Mutations in an antibody Fv modelled against a Closterium small ubiquitin-related modifier

The surface covered by the binder comprised one face of the target's β-sheet, the loops beside it and a short helix, and presented a mixture of acidic, basic and hydrophobic side chains. The target was the small ubiquitin-related modifier from an unclassified member of the Closterium peracerosum-strigosum-littorale complex, and the binder was an antibody Fv of 235 residues. All structures and effects described here were predicted by modelling, and none was tested by experiment.

Target sequence: MAEGKQAKVEAITLKVVAQDGTEVSFKVKPKTKFSKLFQAYSDRKGFKLDTMRFLYHGDRVLGDNTPAELGIEDNDHIEVMVEQLGGGRHSQQQYLVR

Starting Fv sequences: VH: EVQLVESGGGVVQPGGSLRLSCVASGFTDSRNPMNWVRQAPGKGLEWVAFVNRKGNVKYYAESVRGRFTISRDDSKNTVFLQMDSLRPEDTAIYYCAKRDYQKRRGQIELEGDHWGQGTLVTVSS VL: QSALTQPASVSGSPGQSITISCTGTSSDKYSIEYVSWYRQHPGEAPKAIIFDNSRRASGISNRFSGSKFGNTASLTISGLQAEDEADYYCAAYAAKRKLLFGGGTKVTVL

Backbone model:
């Protein structure tokens, strides 16, 4: 949440939503590269970056993108898809890929 | 079944204008991002323009910047390409294309990549 | 220089495997991420065969496989068949979300 700062660098909240509906919220500046968010999400969930795909309402989100470039606003959702075909090492967590 | 249908192509003189339409049908969520891609006769594919889901982010190839405008009207499931100041090198088949991510049972699944069959634009005297 | 580089043509006999490369031509500006591959038969619209470097599109034979190492992506067609004769294009996002296509590769089945 912005802390009274009204400049162009105020932080926004992005909600990363997994296929099972779980949410993780992050505060990021509009010009921060998404690679930082992807790494933080990877660290928190234990998934390898190359097994995850991030989308913003059907837009592919790349590591070199920023929220500002994609027109992302405060409290927007980022969808993440995690590859789980074949029951990998995360056997206690089920994601459907159809 | 999902379909993308382009229309609005034709023959126009240099300096003229055309408006292309891409109508989507059969999609569960019609607000996916859209691209226009063109192919000159006997040549390869060239990306032309992109519009995001909300319509507030647009990108253009340098060859068309300032002359072409992409827009969308989600109430009609339609994306447009307004082409002004047309040049002979704009002669091509114009395709609309989208990657179809669908939300099913609370899941986001890739359903495919969809292209229309294209509409021909010819810019000549 | 600002495009993705593909060989102009590749040929093979039925049953053989062939590989088509796709390389970014400027390391900093055109580092490739999430490469897709498209097949285009004469007179038809392009059809996606590979997404996200290595994911096969729905309905595409497992004879098609994709991979990426560094700034080079590869499409491999094993068990080459007559219907594989077509033009093949790679596509990738360049920096700043611009979508680039390679110049295309004509595959000929001998």
């Amino acid at each position: 949440m912005a802390e009274g700062k009204q400049a162009k660098v105020e932080a926004i909240t992005l909600k990363v939503v997994a296929q099972d509906g779980t949410e993780v919220s992050f505060k990021v500046k509009p010009k921060t590269k998404f690679s930082k968010l992807f790494q933080a999400y990877s660290d928190r969930k234990g998934f390898k970056l190359d097994t995850m795909r991030f989308l913003y309402h059907g837009d592919r989100v790349l590591g070199d993108n920023t929220p500002a470039e994609l027109g992302i606003e405060d409290n927007d959702h980022i969808e993440v898809m995690v590859e789980q075909l074949g029951g990998g090492r995360h056997s206690q967590q089920q994601y459907l890929v159809r | 079944e999902v379909q993308l249908v382009e229309s609005g192509g034709g023959v126009v003189q240099p300096g003229g204008s055309l408006r292309l339409s891409c109508v989507a049908s059969g999609f569960t969520d019609s607000r996916n991002p859209m691209n226009w891609v063109r192919q000159a006769p006997g040549k390869g594919l060239e990306w032309v323009a992109f519009v995001n889901r909300k319509g507030n982010v647009k990108y253009y190839a340098e060859s068309v910047r300032g002359r072409f405008t992409i827009s969308r009207d989600d109430s009609k499931n339609t994306v447009f390409l307004q082409m002004d100041s047309l040049r002979p090198e704009d002669t091509a088949i114009y395709y609309c294309a989208k990657r179809d991510y669908q939300k099913r049972r609370g899941q986001i699944e890739l359903e495919g990549d969809h292209w229309g069959q294209g509409t021909l634009v010819t810019v000549s005297s | 220089q600002s495009a993705l580089t593909q060989p102009a043509s590749v040929s093979g006999s039925p049953g053989q495997s062939i590989t088509i490369s796709c390389t970014g031509t400027s390391s900093d500006k055109y580092s490739i991420e999430y490469v897709s591959w498209y097949r285009q038969h004469p007179g038809e619209a392009p059809k996606a065969i590979i997404f996200d470097n290595s994911r096969r599109a729905s309905g595409i034979s497992n004879r098609f496989s994709g991979s990426k190492f560094g700034n080079t992506a590869s499409l491999t067609i094993s068990g080459l068949q007559a219907e594989d004769e077509a033009d093949y294009y790679c596509a990738a996002y360049a920096a700043k979300r611009k979508l680039l296509f390679g110049g295309g590769t004509k595959v000929t089945v001998l």

Residues were numbered sequentially along each chain. Each mutant was made from the current lead, meaning the best design up to that point, and was compared with it. The first lead was the starting Fv, which could not be placed on the target with confidence.

Computationally, the binder carrying light-chain R55K, in CDR-L2, bound unfavorably compared with the current lead. The mutation kept the positive charge while replacing a guanidinium group with a smaller amine. Neither design had a reliable binding orientation, so no contact could account for the difference, and the arginine was retained.

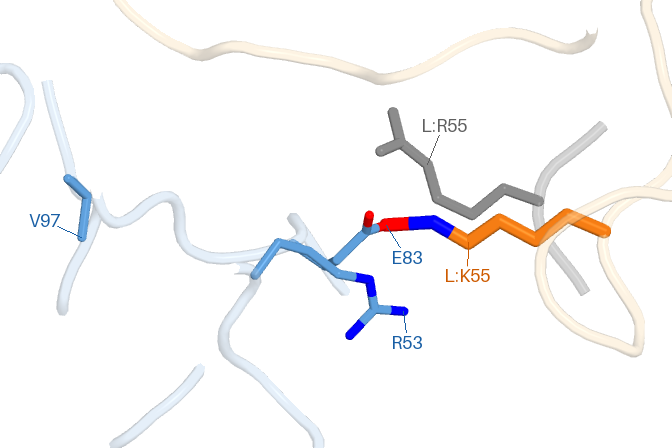
Light-chain R55K is shown with target R53, E83 and V97, with the old side chain in gray, the new one in orange and target residues in blue, as in the other close-ups. Each close-up shows one of several predicted models, with close polar atoms joined by dashes; some don't hold up in repeat predictions, and the text doesn't count them.

Light-chain R97H, in CDR-L3, was predicted to weaken binding to the target. Histidine is shorter than arginine and mostly uncharged at neutral pH. The placement of the Fv remained uncertain, which left the cause unresolved, and the mutation was discarded.

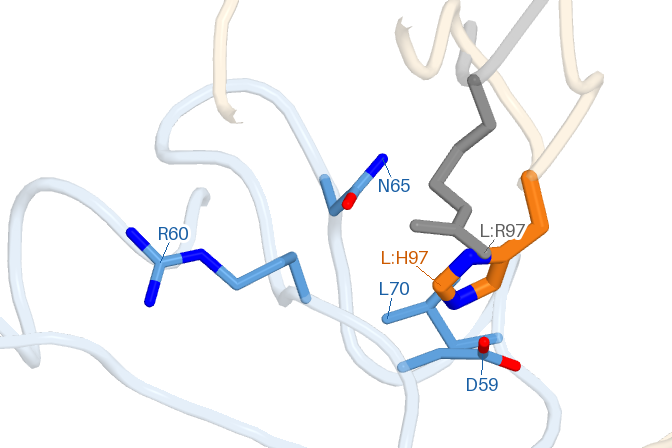
Light-chain R97H is shown with target D59, R60, N65 and L70.

The light-chain R97N variant was a weaker predicted binder than the current lead. It too lacked a dependable model of the complex and was set aside. Both replacements gave up the length and charge of arginine, so either property may have mattered.

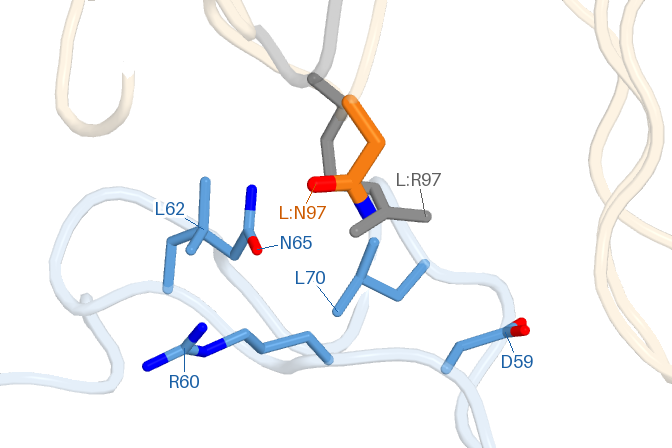
Light-chain R97N is shown with target D59, R60, L62, N65 and L70.

In the calculations, the binder carrying heavy-chain R53H bound favorably compared with the current lead. The Fv now adopted a well-defined position, with the new CDR-H2 histidine resting against target Y56 and H57 and hydrogen bonding to the latter. A compact ring that can both pack and form hydrogen bonds plausibly suited this aromatic stretch of loop better than a long, flexible cation, although the arginine's contacts were unknown. This mutant became the lead.

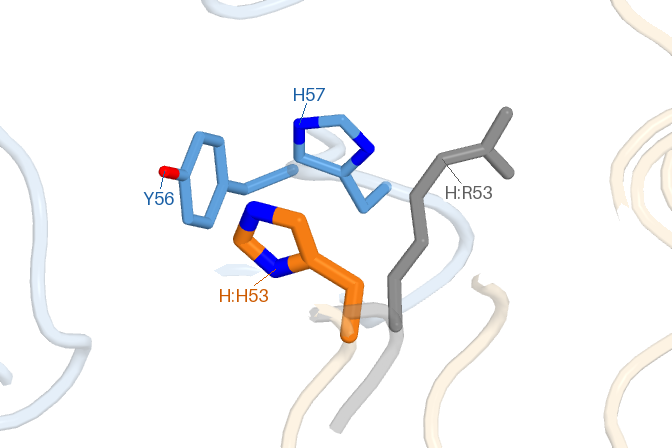
Heavy-chain R53H is shown with target Y56 and H57.

Heavy-chain K54R, at the next CDR-H2 position, left predicted binding essentially unchanged. The lysine had formed salt bridges with target E73 and D76 and a hydrogen bond to the backbone of target G71. Arginine preserved these in a shifted complex, while also packing against target E73 and hydrogen bonding to target Y56. The additions brought no evident benefit, suggesting that either cation satisfied this acidic patch. The lysine stayed.

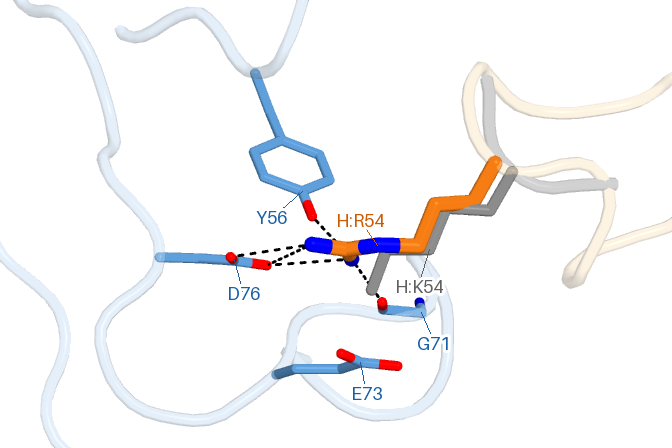
Heavy-chain K54R is shown with target Y56, G71, E73 and D76.

The heavy-chain I108T variant, altered in CDR-H3, was about equal to the current lead in modelled binding. Isoleucine had packed against target E79 on the sheet. After the Fv shifted, the smaller and more polar threonine only grazed target R53, L55, E79 and M81. The isoleucine's packing therefore seemed to contribute little in this lead, but the mutation offered no gain and was not kept.

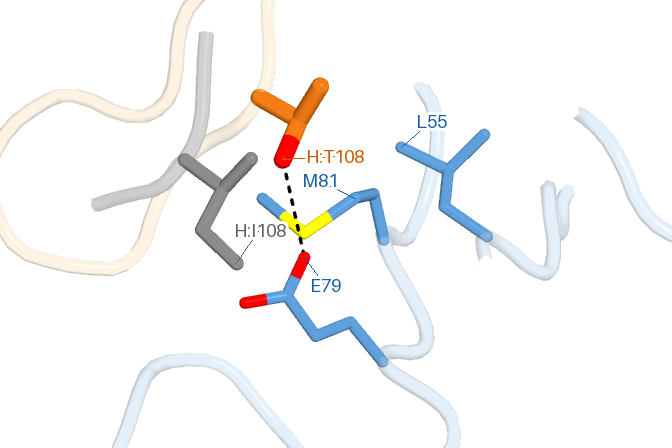
Heavy-chain I108T is shown with target L55, E79 and M81.

Computationally, the binder carrying heavy-chain R99F bound comparably to the current lead. This CDR-H3 arginine had made only slight contact with target G58 and D59, and phenylalanine merely brushed G58. The Fv moved, so that heavy-chain I108 gained packing on target M81 while heavy-chain Y101 lost its packing on target G58. These changes may have offset each other, and the arginine was retained.

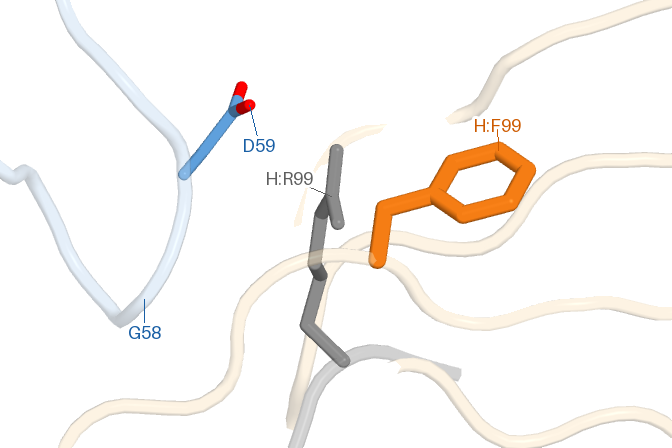
Heavy-chain R99F is shown with target G58 and D59.

Light-chain R55Y had no clear effect on predicted binding. The arginine had lain close to target R53, a pairing of like charges. Tyrosine removed that pairing, packed against target E83 and hydrogen bonded to it, and heavy-chain I108 again picked up target M81. The contacts looked more favorable and so did not explain the neutral result. The lead was unchanged.

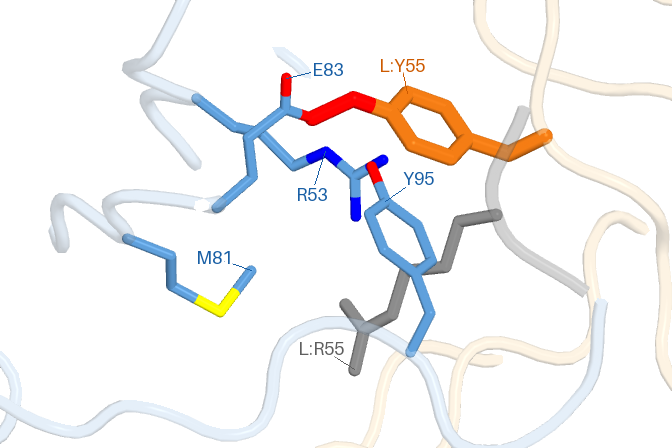
Light-chain R55Y is shown with target R53, M81, E83 and Y95.

The light-chain R97V variant was predicted to bind about as well as the current lead. The arginine had packed against target D59 and L70, formed a salt bridge with D59 and hydrogen bonded to the backbone of target R60. The short valine made no lasting contact. Neighboring light-chain K96, however, gained a salt bridge with target E69, which may have compensated. The mutation was not adopted.

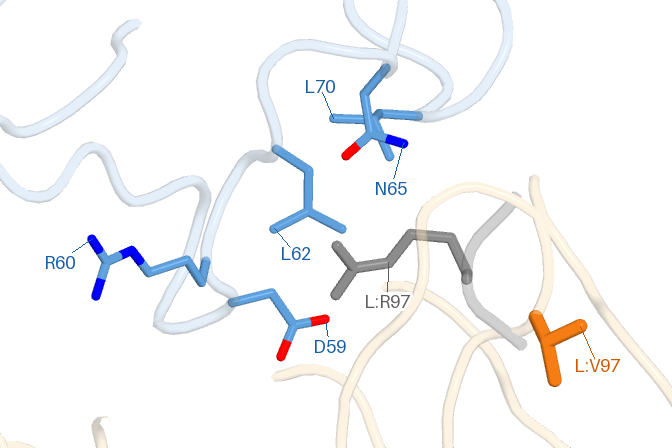
Light-chain R97V is shown with target D59, R60, L62, N65 and L70.

In the model, the binder carrying heavy-chain E109F bound favorably compared with the current lead. Neither side chain at this CDR-H3 position engaged the target much: glutamate skimmed target M81, and phenylalanine skimmed target Q94 in the C-terminal tail. The clearer changes lay elsewhere in the loop, where heavy-chain Y101 gained a hydrogen bond and heavy-chain K103 a salt bridge, both with target E79. Removing a negative charge may have helped CDR-H3 settle against that acidic residue. The mutation was carried forward.

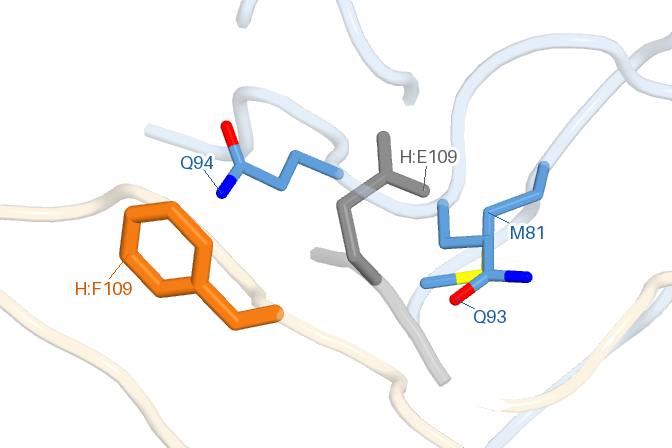
Heavy-chain E109F is shown with target M81, Q93 and Q94.

Heavy-chain G106M, also in CDR-H3, left computed binding much as it was. Glycine had lightly touched target V97 and R98 at the end of the tail, whereas methionine lightly touched target G21. Heavy-chain K54 gained a hydrogen bond to target Y56. The larger side chain apparently found no pocket to fill, and the glycine was kept.

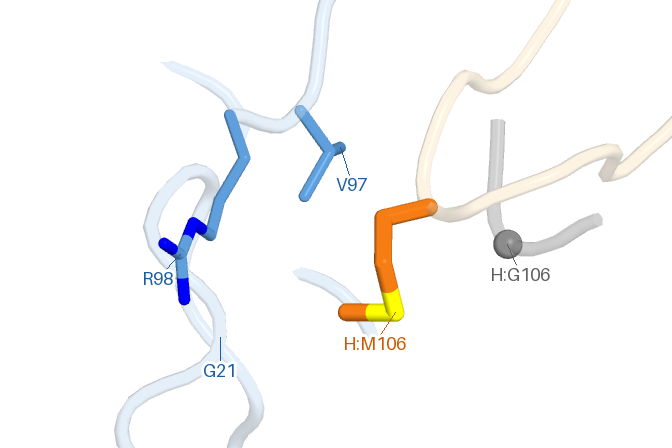
Heavy-chain G106M is shown with target G21, V97 and R98.

The heavy-chain V57A variant was a far stronger predicted binder than the current lead. This CDR-H2 valine had packed against target E69 and L70 in the short helix, and alanine retained only the L70 contact. Heavy-chain N56 now packed on target G71 and hydrogen bonded to its backbone, while heavy-chain K54 exchanged its bond to that backbone for one to target Y56. Trimming the branched side chain probably let the loop fit more closely around the end of the helix, where the glycine leaves the backbone accessible. The mutant became the new lead.

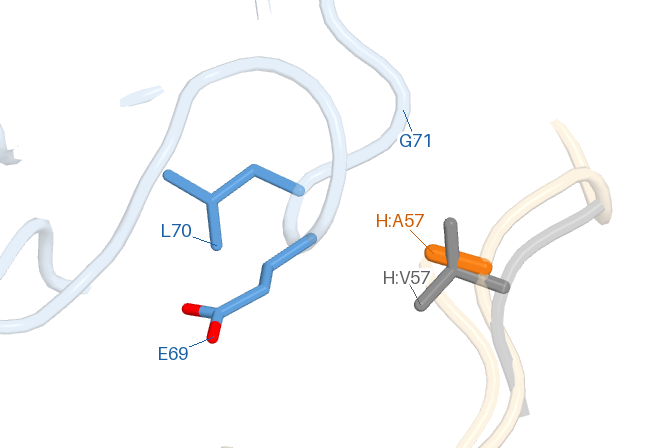
Heavy-chain V57A is shown with target E69, L70 and G71.

Computationally, the binder carrying heavy-chain F109E, a return to the original residue, bound unfavorably compared with the current lead. In this lead the phenylalanine had packed against target Q94 and L96, whereas the restored glutamate had no persistent contact. The result agreed with the earlier exchange in the opposite direction and suggested that an uncharged, hydrophobic side chain was preferable here. Phenylalanine was retained.

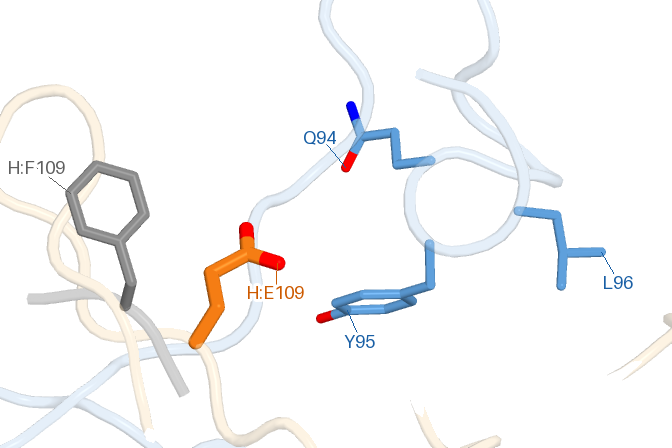
Heavy-chain F109E is shown with target Q94, Y95 and L96.

Light-chain R97V, introduced into this newer lead, was predicted to weaken binding. The arginine had formed a salt bridge with target D59, hydrogen bonded to target N65 and the R60 backbone, and packed against target L70. Valine lost all of these, and the Fv shifted. No replacement salt bridge appeared on this occasion, which may explain why a previously tolerated mutation now carried a cost. The arginine stayed.

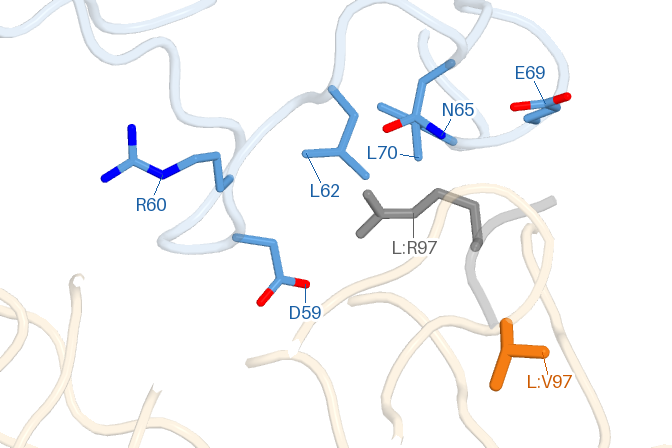
Light-chain R97V is shown with target D59, R60, L62, N65, E69 and L70.

The light-chain Y93N variant, altered in CDR-L3, was no different from the current lead in predicted binding. Tyrosine had only marginal contact with target D59 and L62, and asparagine was similarly peripheral to target R60 and L62. The aromatic ring thus appeared to add little to the interface, and the lead did not change.

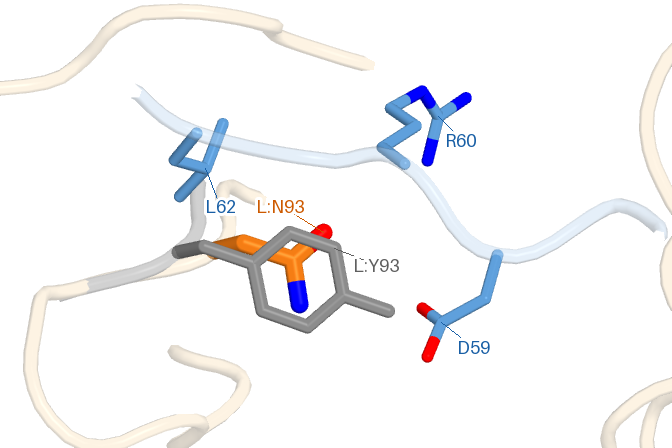
Light-chain Y93N is shown with target D59, R60 and L62.

In the calculations, the binder carrying light-chain D52N bound very unfavorably compared with the current lead. This CDR-L2 aspartate had formed a salt bridge with target R60, which the similarly sized but neutral asparagine scarcely contacted. The Fv shifted, and packing was lost between heavy-chain P33 and target D59, heavy-chain Y59 and target E69, and heavy-chain L110 and target L55. Such widespread effects from so small a change suggested that the negative charge helped to orient the entire Fv. The mutation was rejected.

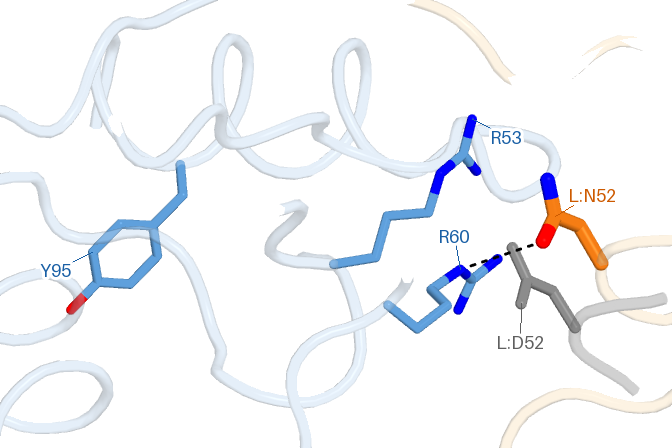
Light-chain D52N is shown with target R53, R60 and Y95.

Heavy-chain D29F, in CDR-H1, weakened modelled binding to the target. Neither residue was in sustained contact with the target, so the effect was probably indirect. Light-chain R97 gained packing on target N65, but heavy-chain P33 lost its packing on target D59 and heavy-chain K54 its hydrogen bond to target Y56. The bulky ring may have disturbed the neighboring loops, and the aspartate was kept.

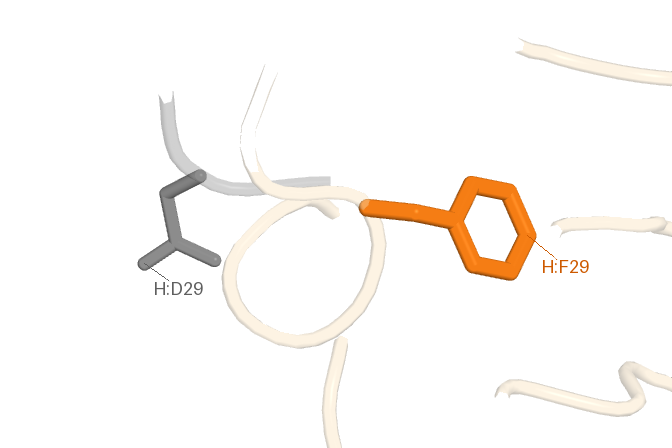
Heavy-chain D29F is shown with the old binder superimposed on the new pose and no target residue near enough to be drawn.

The variant combining heavy-chain P33S + heavy-chain D100G + light-chain A94M was a stronger predicted binder than the current lead. In CDR-H1, proline had packed against target G58 and D59, and serine instead hydrogen bonded to D59. Heavy-chain position 100, in CDR-H3, had no stable contact before or after. In CDR-L3, methionine just reached target L62, where alanine had made no steady contact. As the Fv shifted, heavy-chain R99 gained a salt bridge with target D59, while light-chain R97 lost both its bridge to that residue and its hydrogen bond to target N65. Losing the adjacent aspartate may have freed heavy-chain R99 to engage the target, but no mutation was tested alone and none could be credited individually. All three were kept.

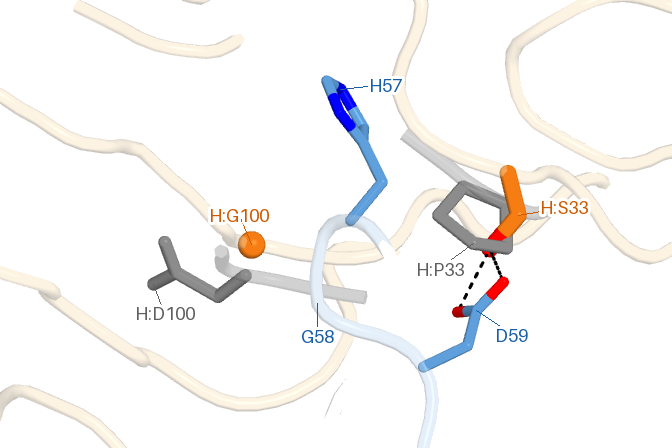
Heavy-chain P33S + heavy-chain D100G are shown with target H57, G58 and D59.

This mutant was the best design overall. It carried heavy-chain P33S + R53H + V57A + D100G + E109F and light-chain A94M, had a confidently modelled interface, and was predicted to bind far better than the starting Fv.

Final Fv sequences: VH: EVQLVESGGGVVQPGGSLRLSCVASGFTDSRNSMNWVRQAPGKGLEWVAFVNHKGNAKYYAESVRGRFTISRDDSKNTVFLQMDSLRPEDTAIYYCAKRGYQKRRGQIFLEGDHWGQGTLVTVSS VL: QSALTQPASVSGSPGQSITISCTGTSSDKYSIEYVSWYRQHPGEAPKAIIFDNSRRASGISNRFSGSKFGNTASLTISGLQAEDEADYYCAAYMAKRKLLFGGGTKVTVL

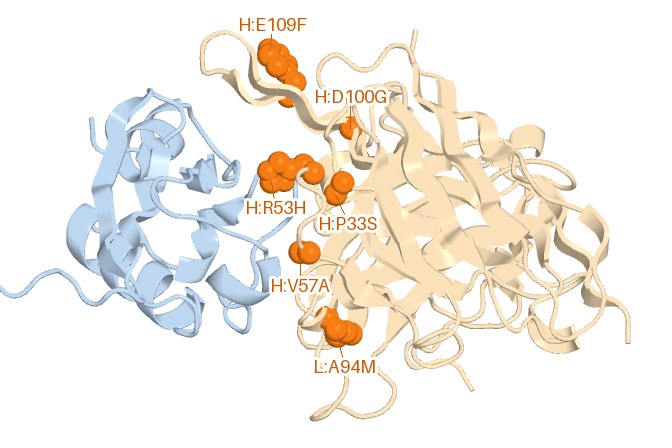
The whole final complex is shown with the target in pale blue, the binder in pale orange and the side chains that differ from the starting Fv as orange spheres.

Taken together, the predictions favored a closely fitting CDR-H2, with histidine at heavy-chain position 53 against target Y56 and H57 and a small side chain at heavy-chain position 57 against target L70. Between these, lysine or arginine at heavy-chain position 54 suited target E73 and D76, and heavy-chain N56 engaged the G71 backbone of the target. The other acidic sites were also met by cations and hydrogen-bond donors: target D59 by heavy-chain S33 and R99, and target E79 by heavy-chain Y101 and K103. Heavy-chain I108 and L110 covered the hydrophobic sheet surface around target L55, and phenylalanine was preferred to glutamate at heavy-chain position 109, although it had no notable contact in the final complex.

On the light-chain side, the predictions strongly favored a negative charge at position 52, which paired with target R60 in an earlier lead and with target R53 in the final design. They also favored arginine at light-chain position 97, reaching across target D59, R60 and L70, while light-chain Y34 lay against target R60 and L62. The changes to avoid, according to the models, were neutralizing light-chain D52, shortening light-chain R97, restoring the branched valine at heavy-chain position 57 or the acid at heavy-chain position 109, and placing phenylalanine at heavy-chain position 29, whose aspartate ultimately hydrogen bonded to target H57. Additional contacts alone, such as those of heavy-chain K54R and light-chain R55Y, did not ensure stronger predicted binding.